Our target is an HU family DNA-binding protein from Chloroflexota.

Here is its sequence: MNHTQRIAHVARQRRYLTKALVREAVESYFEVLAEDISTGDWVDLPGIGKLQVIQEDANVELTSFGSNGQRVKRRVTRRLRTRIRLYDRFKVRCRNK

And here is the starting minibinder: GRPLSEAEEREVDRLIALAQRAIRAGEFDRAARYIREAGKYDAMAGIMILYIMIRDHPDRREGRRLFEEIAAEIMRQ

A model of the two together, with the target as the first chain:
């Protein structure tokens, strides 16, 4: 189910909720959510878990694996760091598929 | 939530239209009154319009304060 289909699904639940209204409300919600995430705080993703995105001043050496399995090191001056903590209820939902 | 009567659904539809008109006009006190009333019938409808109003509110701090106040009121019902 894509974004447009999810909006239509919600709108069918109540006659007074048009697709246009639901889309505007959902987009407004995600705009507020994005602002909250941008502060670097942990933010609740209802039914899923918590998300945090912070910017670090980095003169850090990052290690990754090259295509041949070699460790590759590089230095970056700035990066975003993302952390996700899933709720147990959501983990159970994923495993029961 | 219980199903609304047809009369109640028409009233929610009317309140939604009035709230959206008030938001477009920048009349946020009036919009808030319609949002609260819609929320008495259907919390989902009230909260949806509240998110639209707060996005469009020119004063971010006041908008956040107003959101917290109205959302708490709607959810108590």
């Amino acid at each position: 189910m894509n974004h447009t289909q999810r909006i239509a699904h919600v709108a069918r639940q109540r006659r007074y909720l048009t697709k246009a209204l639901v889309r505007e409300a959902v987009e407004s919600y995600f705009e507020v959510l994005a602002e909250d995430i941008s502060t670097g705080d942990w933010v609740d993703l209802p039914g899923i878990g918590k998300l945090q995105v912070i910017q670090e001043d980095a003169n850090v050496e990052l290690t990754s694996f090259g295509s041949n399995g070699q460790r590759v090191k590089r230095r970056v001056t700035r990066r975003l760091r993302t952390r996700i903590r899933l709720y147990d209820r959501f983990k159970v939902r994923c495993r029961n598929k | 939530g219980r199903p609304l009567s047809e009369a109640e659904e028409r009233e929610v539809d009317r309140l939604i239209a009035l709230a959206q008109r008030a938001i477009r006009a920048g009349e946020f006190d009036r919009a808030a009154r319609y949002i609260r009333e819609a929320g008495k019938y259907d919390a989902m409808a009230g909260i949806m319009i509240l998110y639209i109003m707060i996005r469009d509110h020119p004063d971010r701090r006041e908008g956040r304060r107003l959101f917290e106040e109205i959302a708490a009121e709607i959810m108590r019902q």

All the structures and binding effects are computed rather than measured, so they could be mistaken.

We begin with p.Ile52Arg, which in terms of predicted binding is a large step backward from the template, meaning our best design so far. Ile52, in the binder's third helix, rests against Glu24 and Ala25 of the target. You might expect arginine to pair with that glutamate, but the mutant has no reliable docking position. A long, charged side chain probably fits poorly against this target helix.

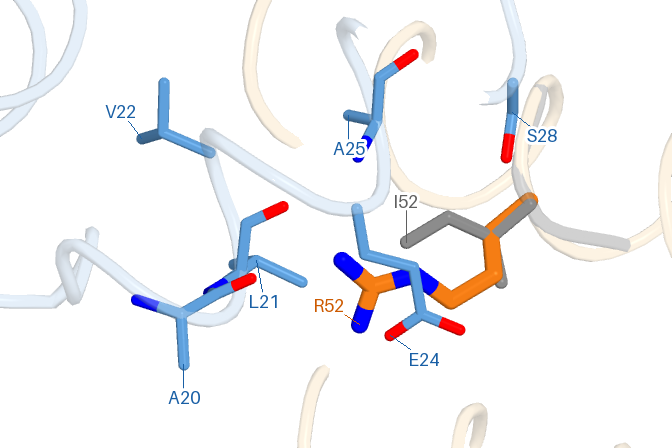
Here p.Ile52Arg is laid onto the template's pose, with the old side chain gray, the new one orange and target residues, including Glu24 and Ala25, blue. In every panel, a dashed line is a polar contact in that particular model; the description keeps to bonds found in a majority of the models.

So here's the deal with p.Asp42Trp: it is predicted to bind far worse. From a binder loop, Asp42 nestles against the target's Arg14 and Tyr16, making a salt bridge to the first and a hydrogen bond to the second. Tryptophan removes the charge and adds a bulky ring, and either could explain why no convincing complex emerges.

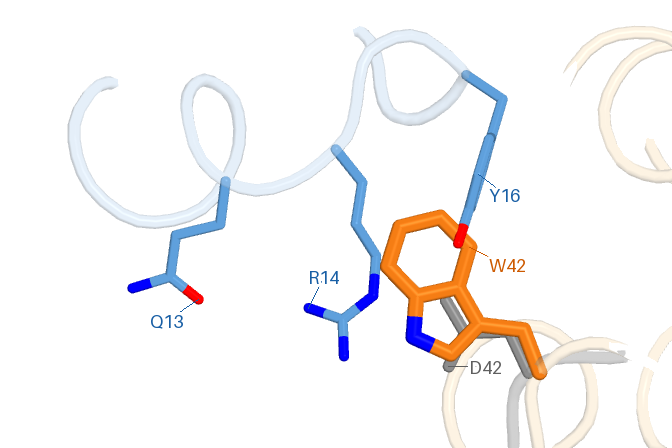
The p.Asp42Trp mutant is overlaid on the template's pose beside target Gln13, Arg14 and Tyr16.

Judged against the template, p.Met44Ala confers diminished predicted binding. Met44, in the binder's third helix, lies against target Arg14 and Leu17. The mutant's placement is uncertain, but alanine is presumably too short to supply packing that this template relies on.

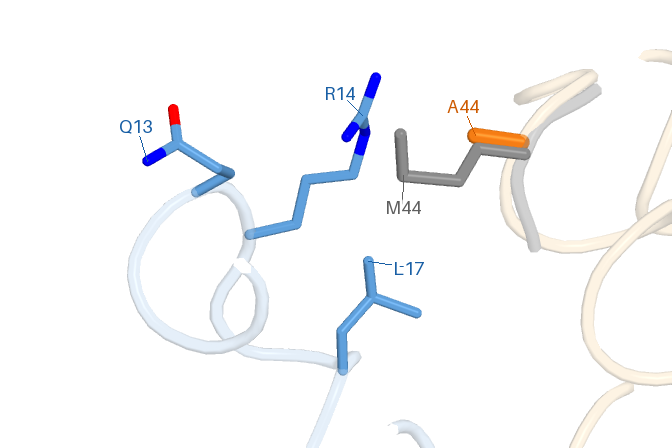
We see p.Met44Ala with target Gln13, Arg14 and Leu17.

The p.Glu9Leu mutant is expected to bind less avidly than the template. Glu9, in the binder's first helix, forms a salt bridge with target Arg15 and leans on Tyr16. Leucine could in principle still meet the ring, but it cannot pair with arginine. That is a plausible cost, though we have no dependable pose to check it against.

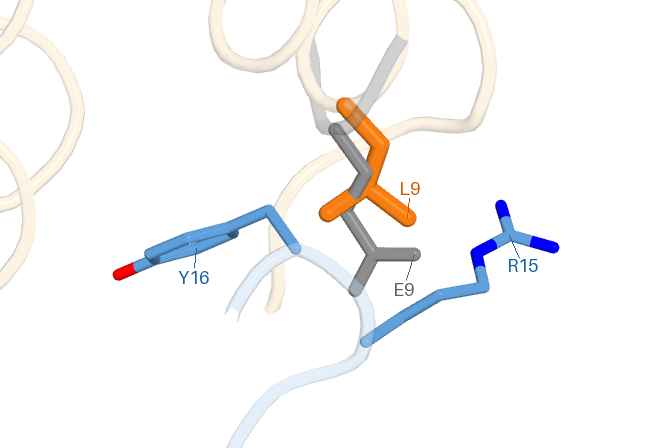
This is p.Glu9Leu beside target Arg15 and Tyr16.

In terms of modelled binding, p.Ile52Glu is a big step backward from the template. The mutant cannot be placed with confidence. Where isoleucine offers a nonpolar surface to target Glu24 and Ala25, we now have an acid. Repulsion from Glu24 may contribute, but since arginine also fails, losing the hydrophobic fit is the simpler reading.

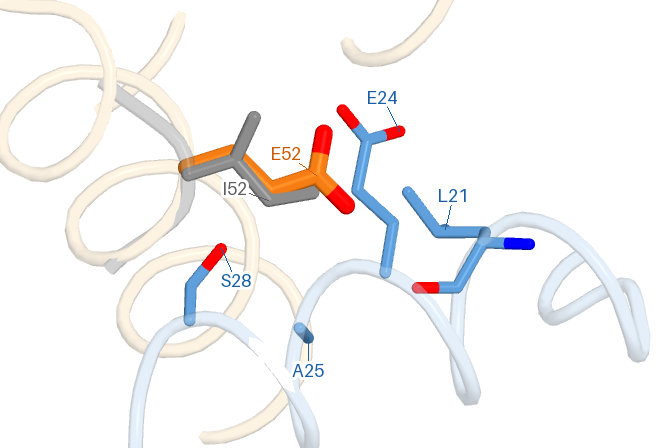
Here p.Ile52Glu is set onto the template's pose near target Leu21, Glu24, Ala25 and Ser28.

Here's the story with p.Asp42Ile: predicted binding is much worse. Isoleucine can make neither the salt bridge to target Arg14 nor the hydrogen bond to Tyr16, and no clear binding mode appears. It is smaller than tryptophan, which suggests that the trouble in this binder loop goes beyond bulk.

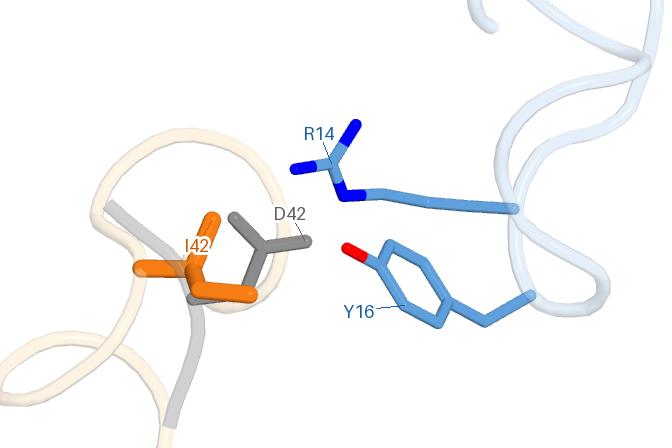
The p.Asp42Ile substitution appears with target Arg14 and Tyr16.

Judged against the template, p.Glu6Trp confers essentially no change in predicted binding. Glu6, in the binder's first helix, only grazes target Arg15, and tryptophan finds no lasting partner. This position seems too peripheral for a large ring to help, so we keep the glutamate.

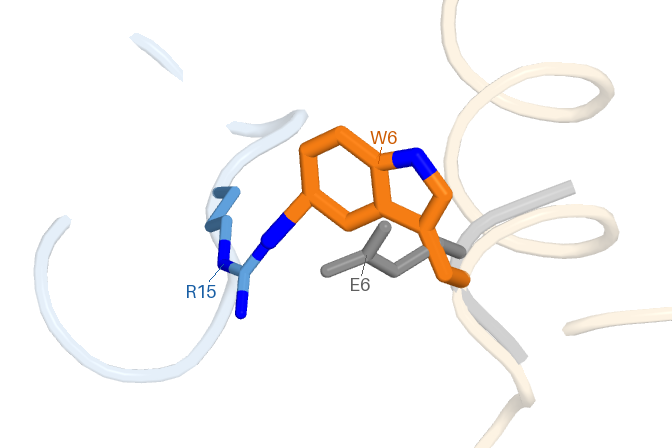
This view shows p.Glu6Trp and target Arg15.

The p.Ile52Lys mutant is predicted to bind far less avidly than the template. Again we give up the isoleucine that sits against target Glu24 and Ala25, and again the docking is unresolved. With charges of both signs faring badly, the position appears to need a nonpolar side chain, despite the acid next door.

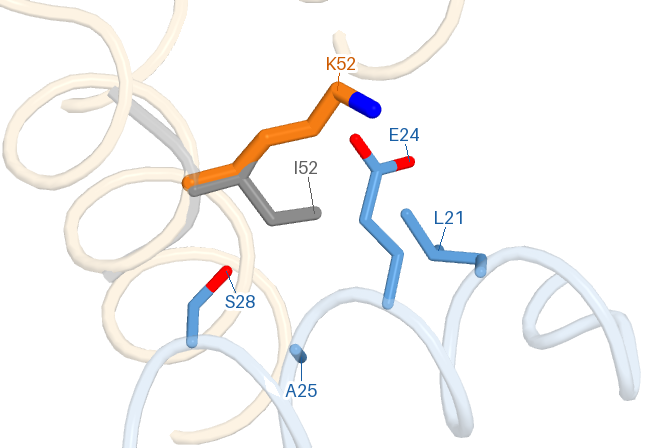
We see p.Ile52Lys superimposed on the template's pose, with target Leu21, Glu24, Ala25 and Ser28.

In terms of computed binding, p.Glu9Lys is a step backward from the template. Lysine puts a positive charge where the binder had an acid paired with target Arg15, and the complex becomes uncertain. Repulsion is possible, but neutral leucine also loses ground, so the missing salt bridge is the likelier common cause.

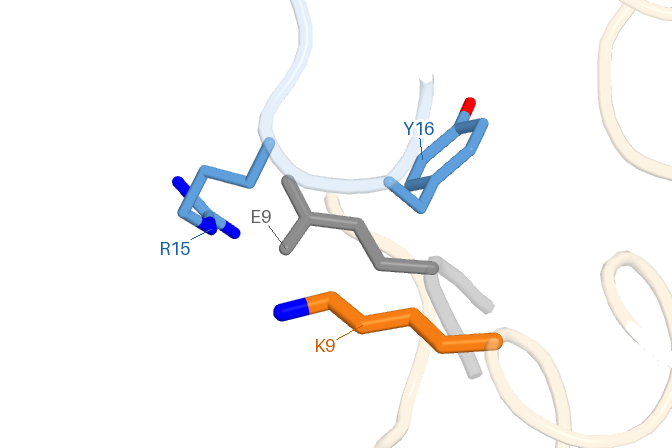
Here is p.Glu9Lys with target Arg15 and Tyr16.

So here's the deal with p.Val12Lys: it is expected to bind far worse. Val12, in the first helix, joins the binder's Leu4 and Ile16 in a hydrophobic patch around target Tyr16. We get no trustworthy pose with lysine, whose length and charge probably spoil that seat for the ring.

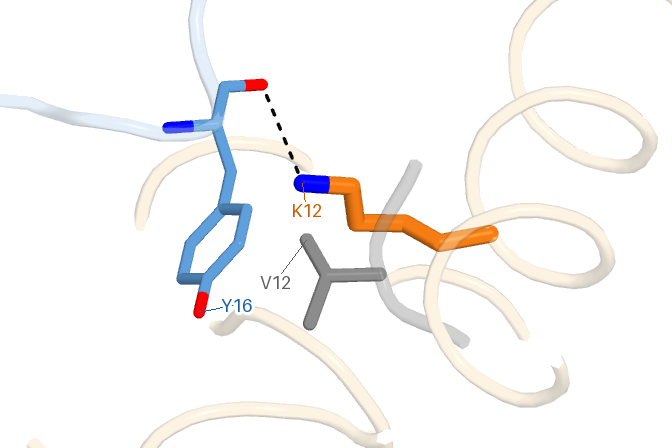
The p.Val12Lys substitution is shown next to target Tyr16.

Judged against the template, p.Ile49Leu confers improved predicted binding. Ile49, in the binder's third helix, has no consistent contact with the target, whereas leucine just brushes its Leu21. Nearby, binder Tyr51 gains packing against target Ser28 and Val32 and a backbone hydrogen bond with Ser28, while binder Arg55 loses its hydrogen bond to that serine. Moving the side chain's branch point may let the helices settle together better. This mutant becomes our template.

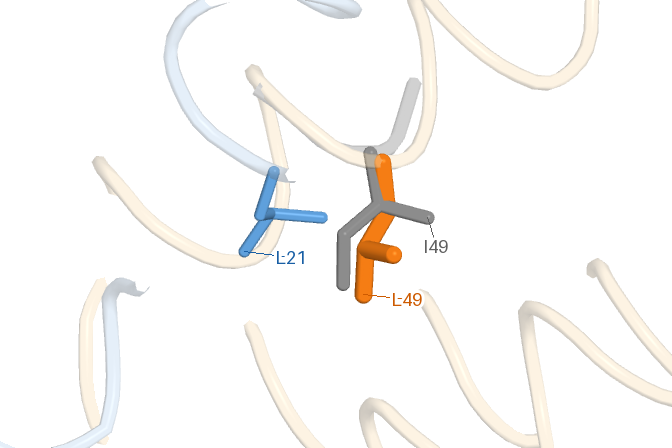
This is p.Ile49Leu with target Leu21.

The p.Asp13Ala mutant is expected to bind more avidly than that new template. Old and new side chains alike, in the binder's first helix, only skim target Tyr16. Elsewhere, binder Arg55 gains a salt bridge to target Glu27, and binder Met44 loses its packing against target Leu17. The local contacts don't explain the gain, although alanine generally favors a helix more than aspartate does. We carry this substitution forward too.

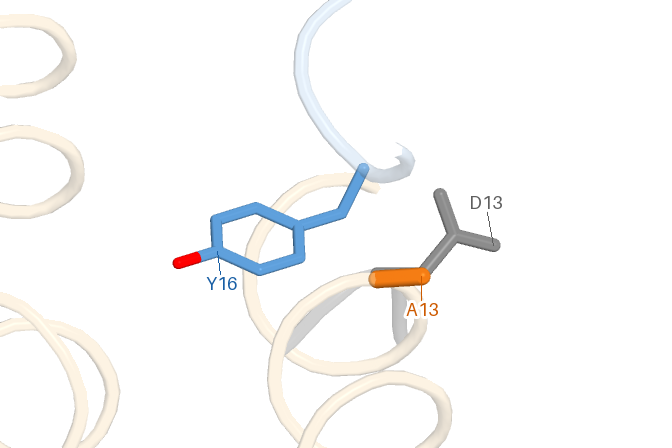
We see p.Asp13Ala alongside target Tyr16.

In terms of predicted binding, p.Phe67Leu is an improvement over the template. Phe67, in the binder's fourth helix, makes no steady contact, but leucine settles against target Val32, as does binder Arg64. Binder Met44 regains target Leu17, and target Leu21 trades its contact with binder Ile16 for one with Met48. The smaller hydrophobic side chain seems to allow a closer fit, and Leu67 joins the template.

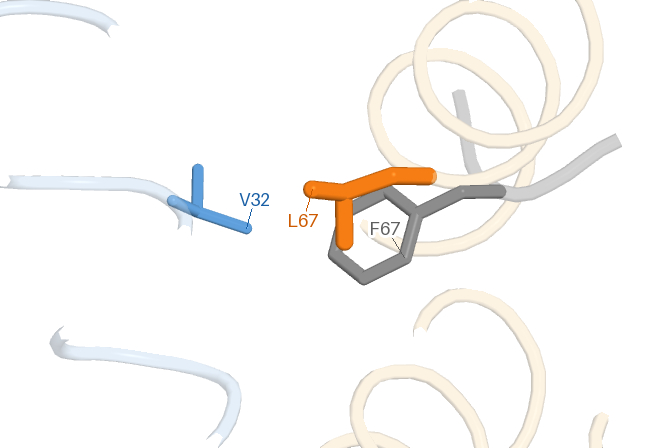
Here p.Phe67Leu is drawn with target Val32.

Now here's the deal with p.Met44Ala on this template: predicted binding is about the same. Methionine's packing against target Arg14 and Leu17 shrinks to a glancing contact with Arg14. Binder Ile16 replaces Met48 against target Leu21, and binder Arg64 leaves target Val32. The same substitution hurts the starting design, so perhaps the improved interface depends less on this side chain. We keep Met44.

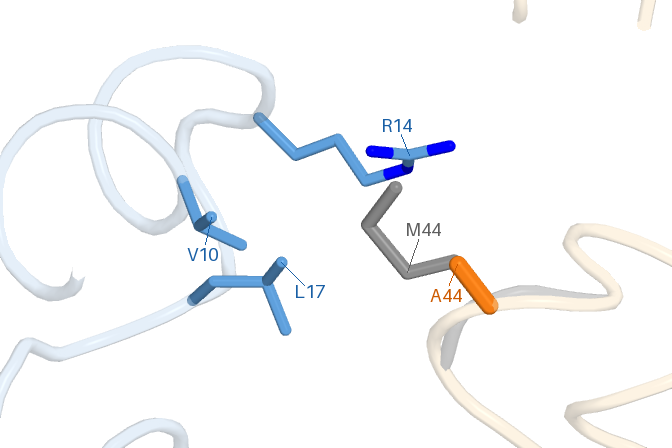
This view places p.Met44Ala among target Val10, Arg14 and Leu17.

Judged against the template, p.Asp56Arg confers no real change in modelled binding. Asp56, in the binder's third helix, sits near the like charge of target Glu24, and arginine turns that into a salt bridge. Meanwhile, binder Arg64 slips off target Val32. The new charge pair may be worth little in competition with water, and the template stays as it is.

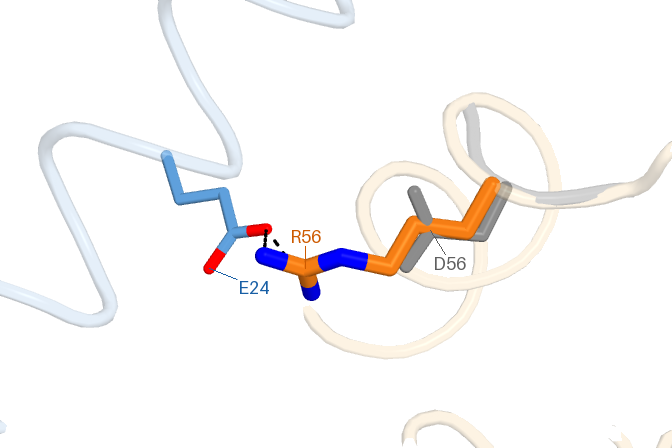
The p.Asp56Arg substitution appears beside target Glu24.

The p.Tyr51Ser mutant is predicted to bind far less avidly than the template. From the binder's third helix, Tyr51 spans target Ser28, Tyr29 and Val32, with a backbone hydrogen bond to Ser28. Serine keeps only the Tyr29 contact. Binder Met48 and Ile52 also lose target Leu21, which binder Ile16 picks up, and binder Arg55 swaps target Glu27 for bonds to Glu24 and Ser28. That reshuffling suggests the ring helps seat the whole helix, and we retain it.

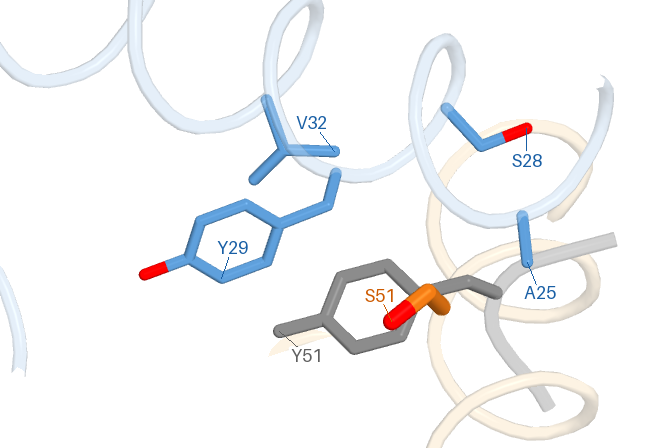
Here is p.Tyr51Ser with target Ala25, Ser28, Tyr29 and Val32.

In terms of predicted binding, p.Arg55Lys is neither a gain nor a loss. Arg55, in the binder's third helix, forms salt bridges with target Glu27 and Glu31 and rests on Ser28. Lysine keeps just the serine contact, and binder Arg64 loses its packing with target Val32. Those particular bridges look dispensable, at least while the positive charge remains. Arginine stays in the template.

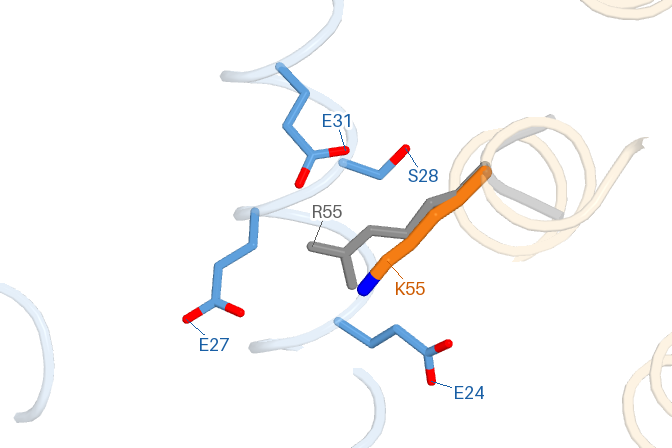
We see p.Arg55Lys with target Glu24, Glu27, Ser28 and Glu31.

And here's the story with p.Asp42Pro: it is expected to bind far worse than the template. Proline cannot reproduce aspartate's bonds to target Arg14 and Tyr16, and no credible pose results. It may also distort the binder loop, but what it shares with tryptophan and isoleucine is the missing carboxylate, which is probably the main loss.

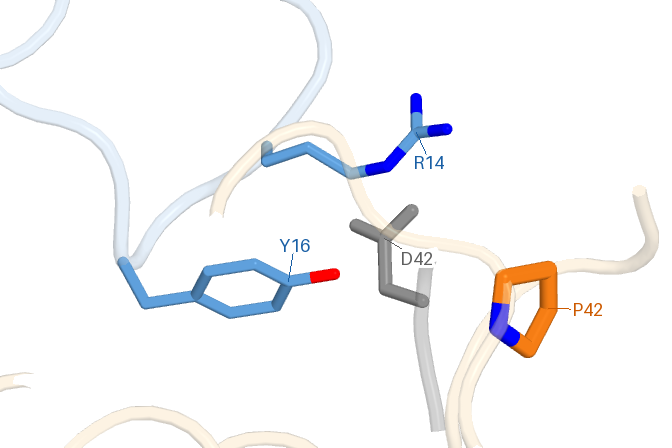
Here p.Asp42Pro is laid onto the template's pose beside target Arg14 and Tyr16.

Our best design, then, is p.Asp13Ala + p.Ile49Leu + p.Phe67Leu. It is predicted to bind far better than the start, and its interface is modelled with confidence.

Here is its sequence: GRPLSEAEEREVARLIALAQRAIRAGEFDRAARYIREAGKYDAMAGIMLLYIMIRDHPDRREGRRLLEEIAAEIMRQ

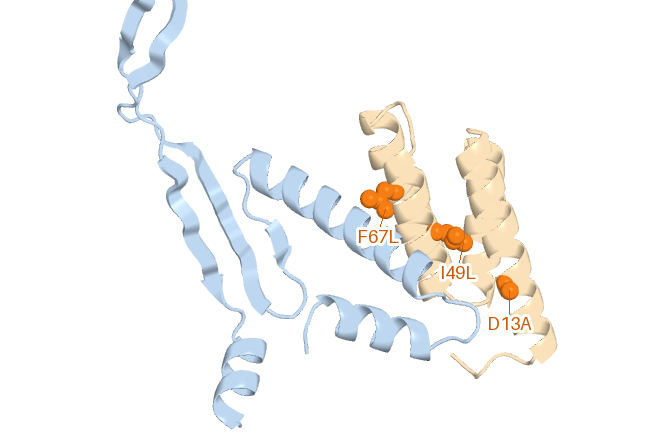
The whole final complex shows the target in pale blue and the binder in pale orange, with side chains that differ from the start as orange spheres.

So what does this target want from a binder? At its loop, the predictions favor acids at binder positions 42 and 9, pairing with target Arg14 and Arg15 respectively. They also favor a nonpolar seat for target Tyr16, including binder Val12, with a hydrogen bond from Asp42.

Along the target's helix, they favor well-fitted packing: a branched hydrophobic side chain at binder position 52 against Leu21, Glu24 and Ala25, and a tyrosine at 51 across Ser28, Tyr29 and Val32. Binder Met48 also lines this surface, though it is untested. Leucines at binder positions 49 and 67 and alanine at 13 each improve predicted binding, while the value of Met44 depends on the rest of the design.

The predictions argue against putting charge at binder position 52 or lysine at 12, removing the acids at 9 and 42, or cutting Tyr51 down to serine. And they give no clear reward for a bulky ring at position 6 or an extra salt bridge at 56.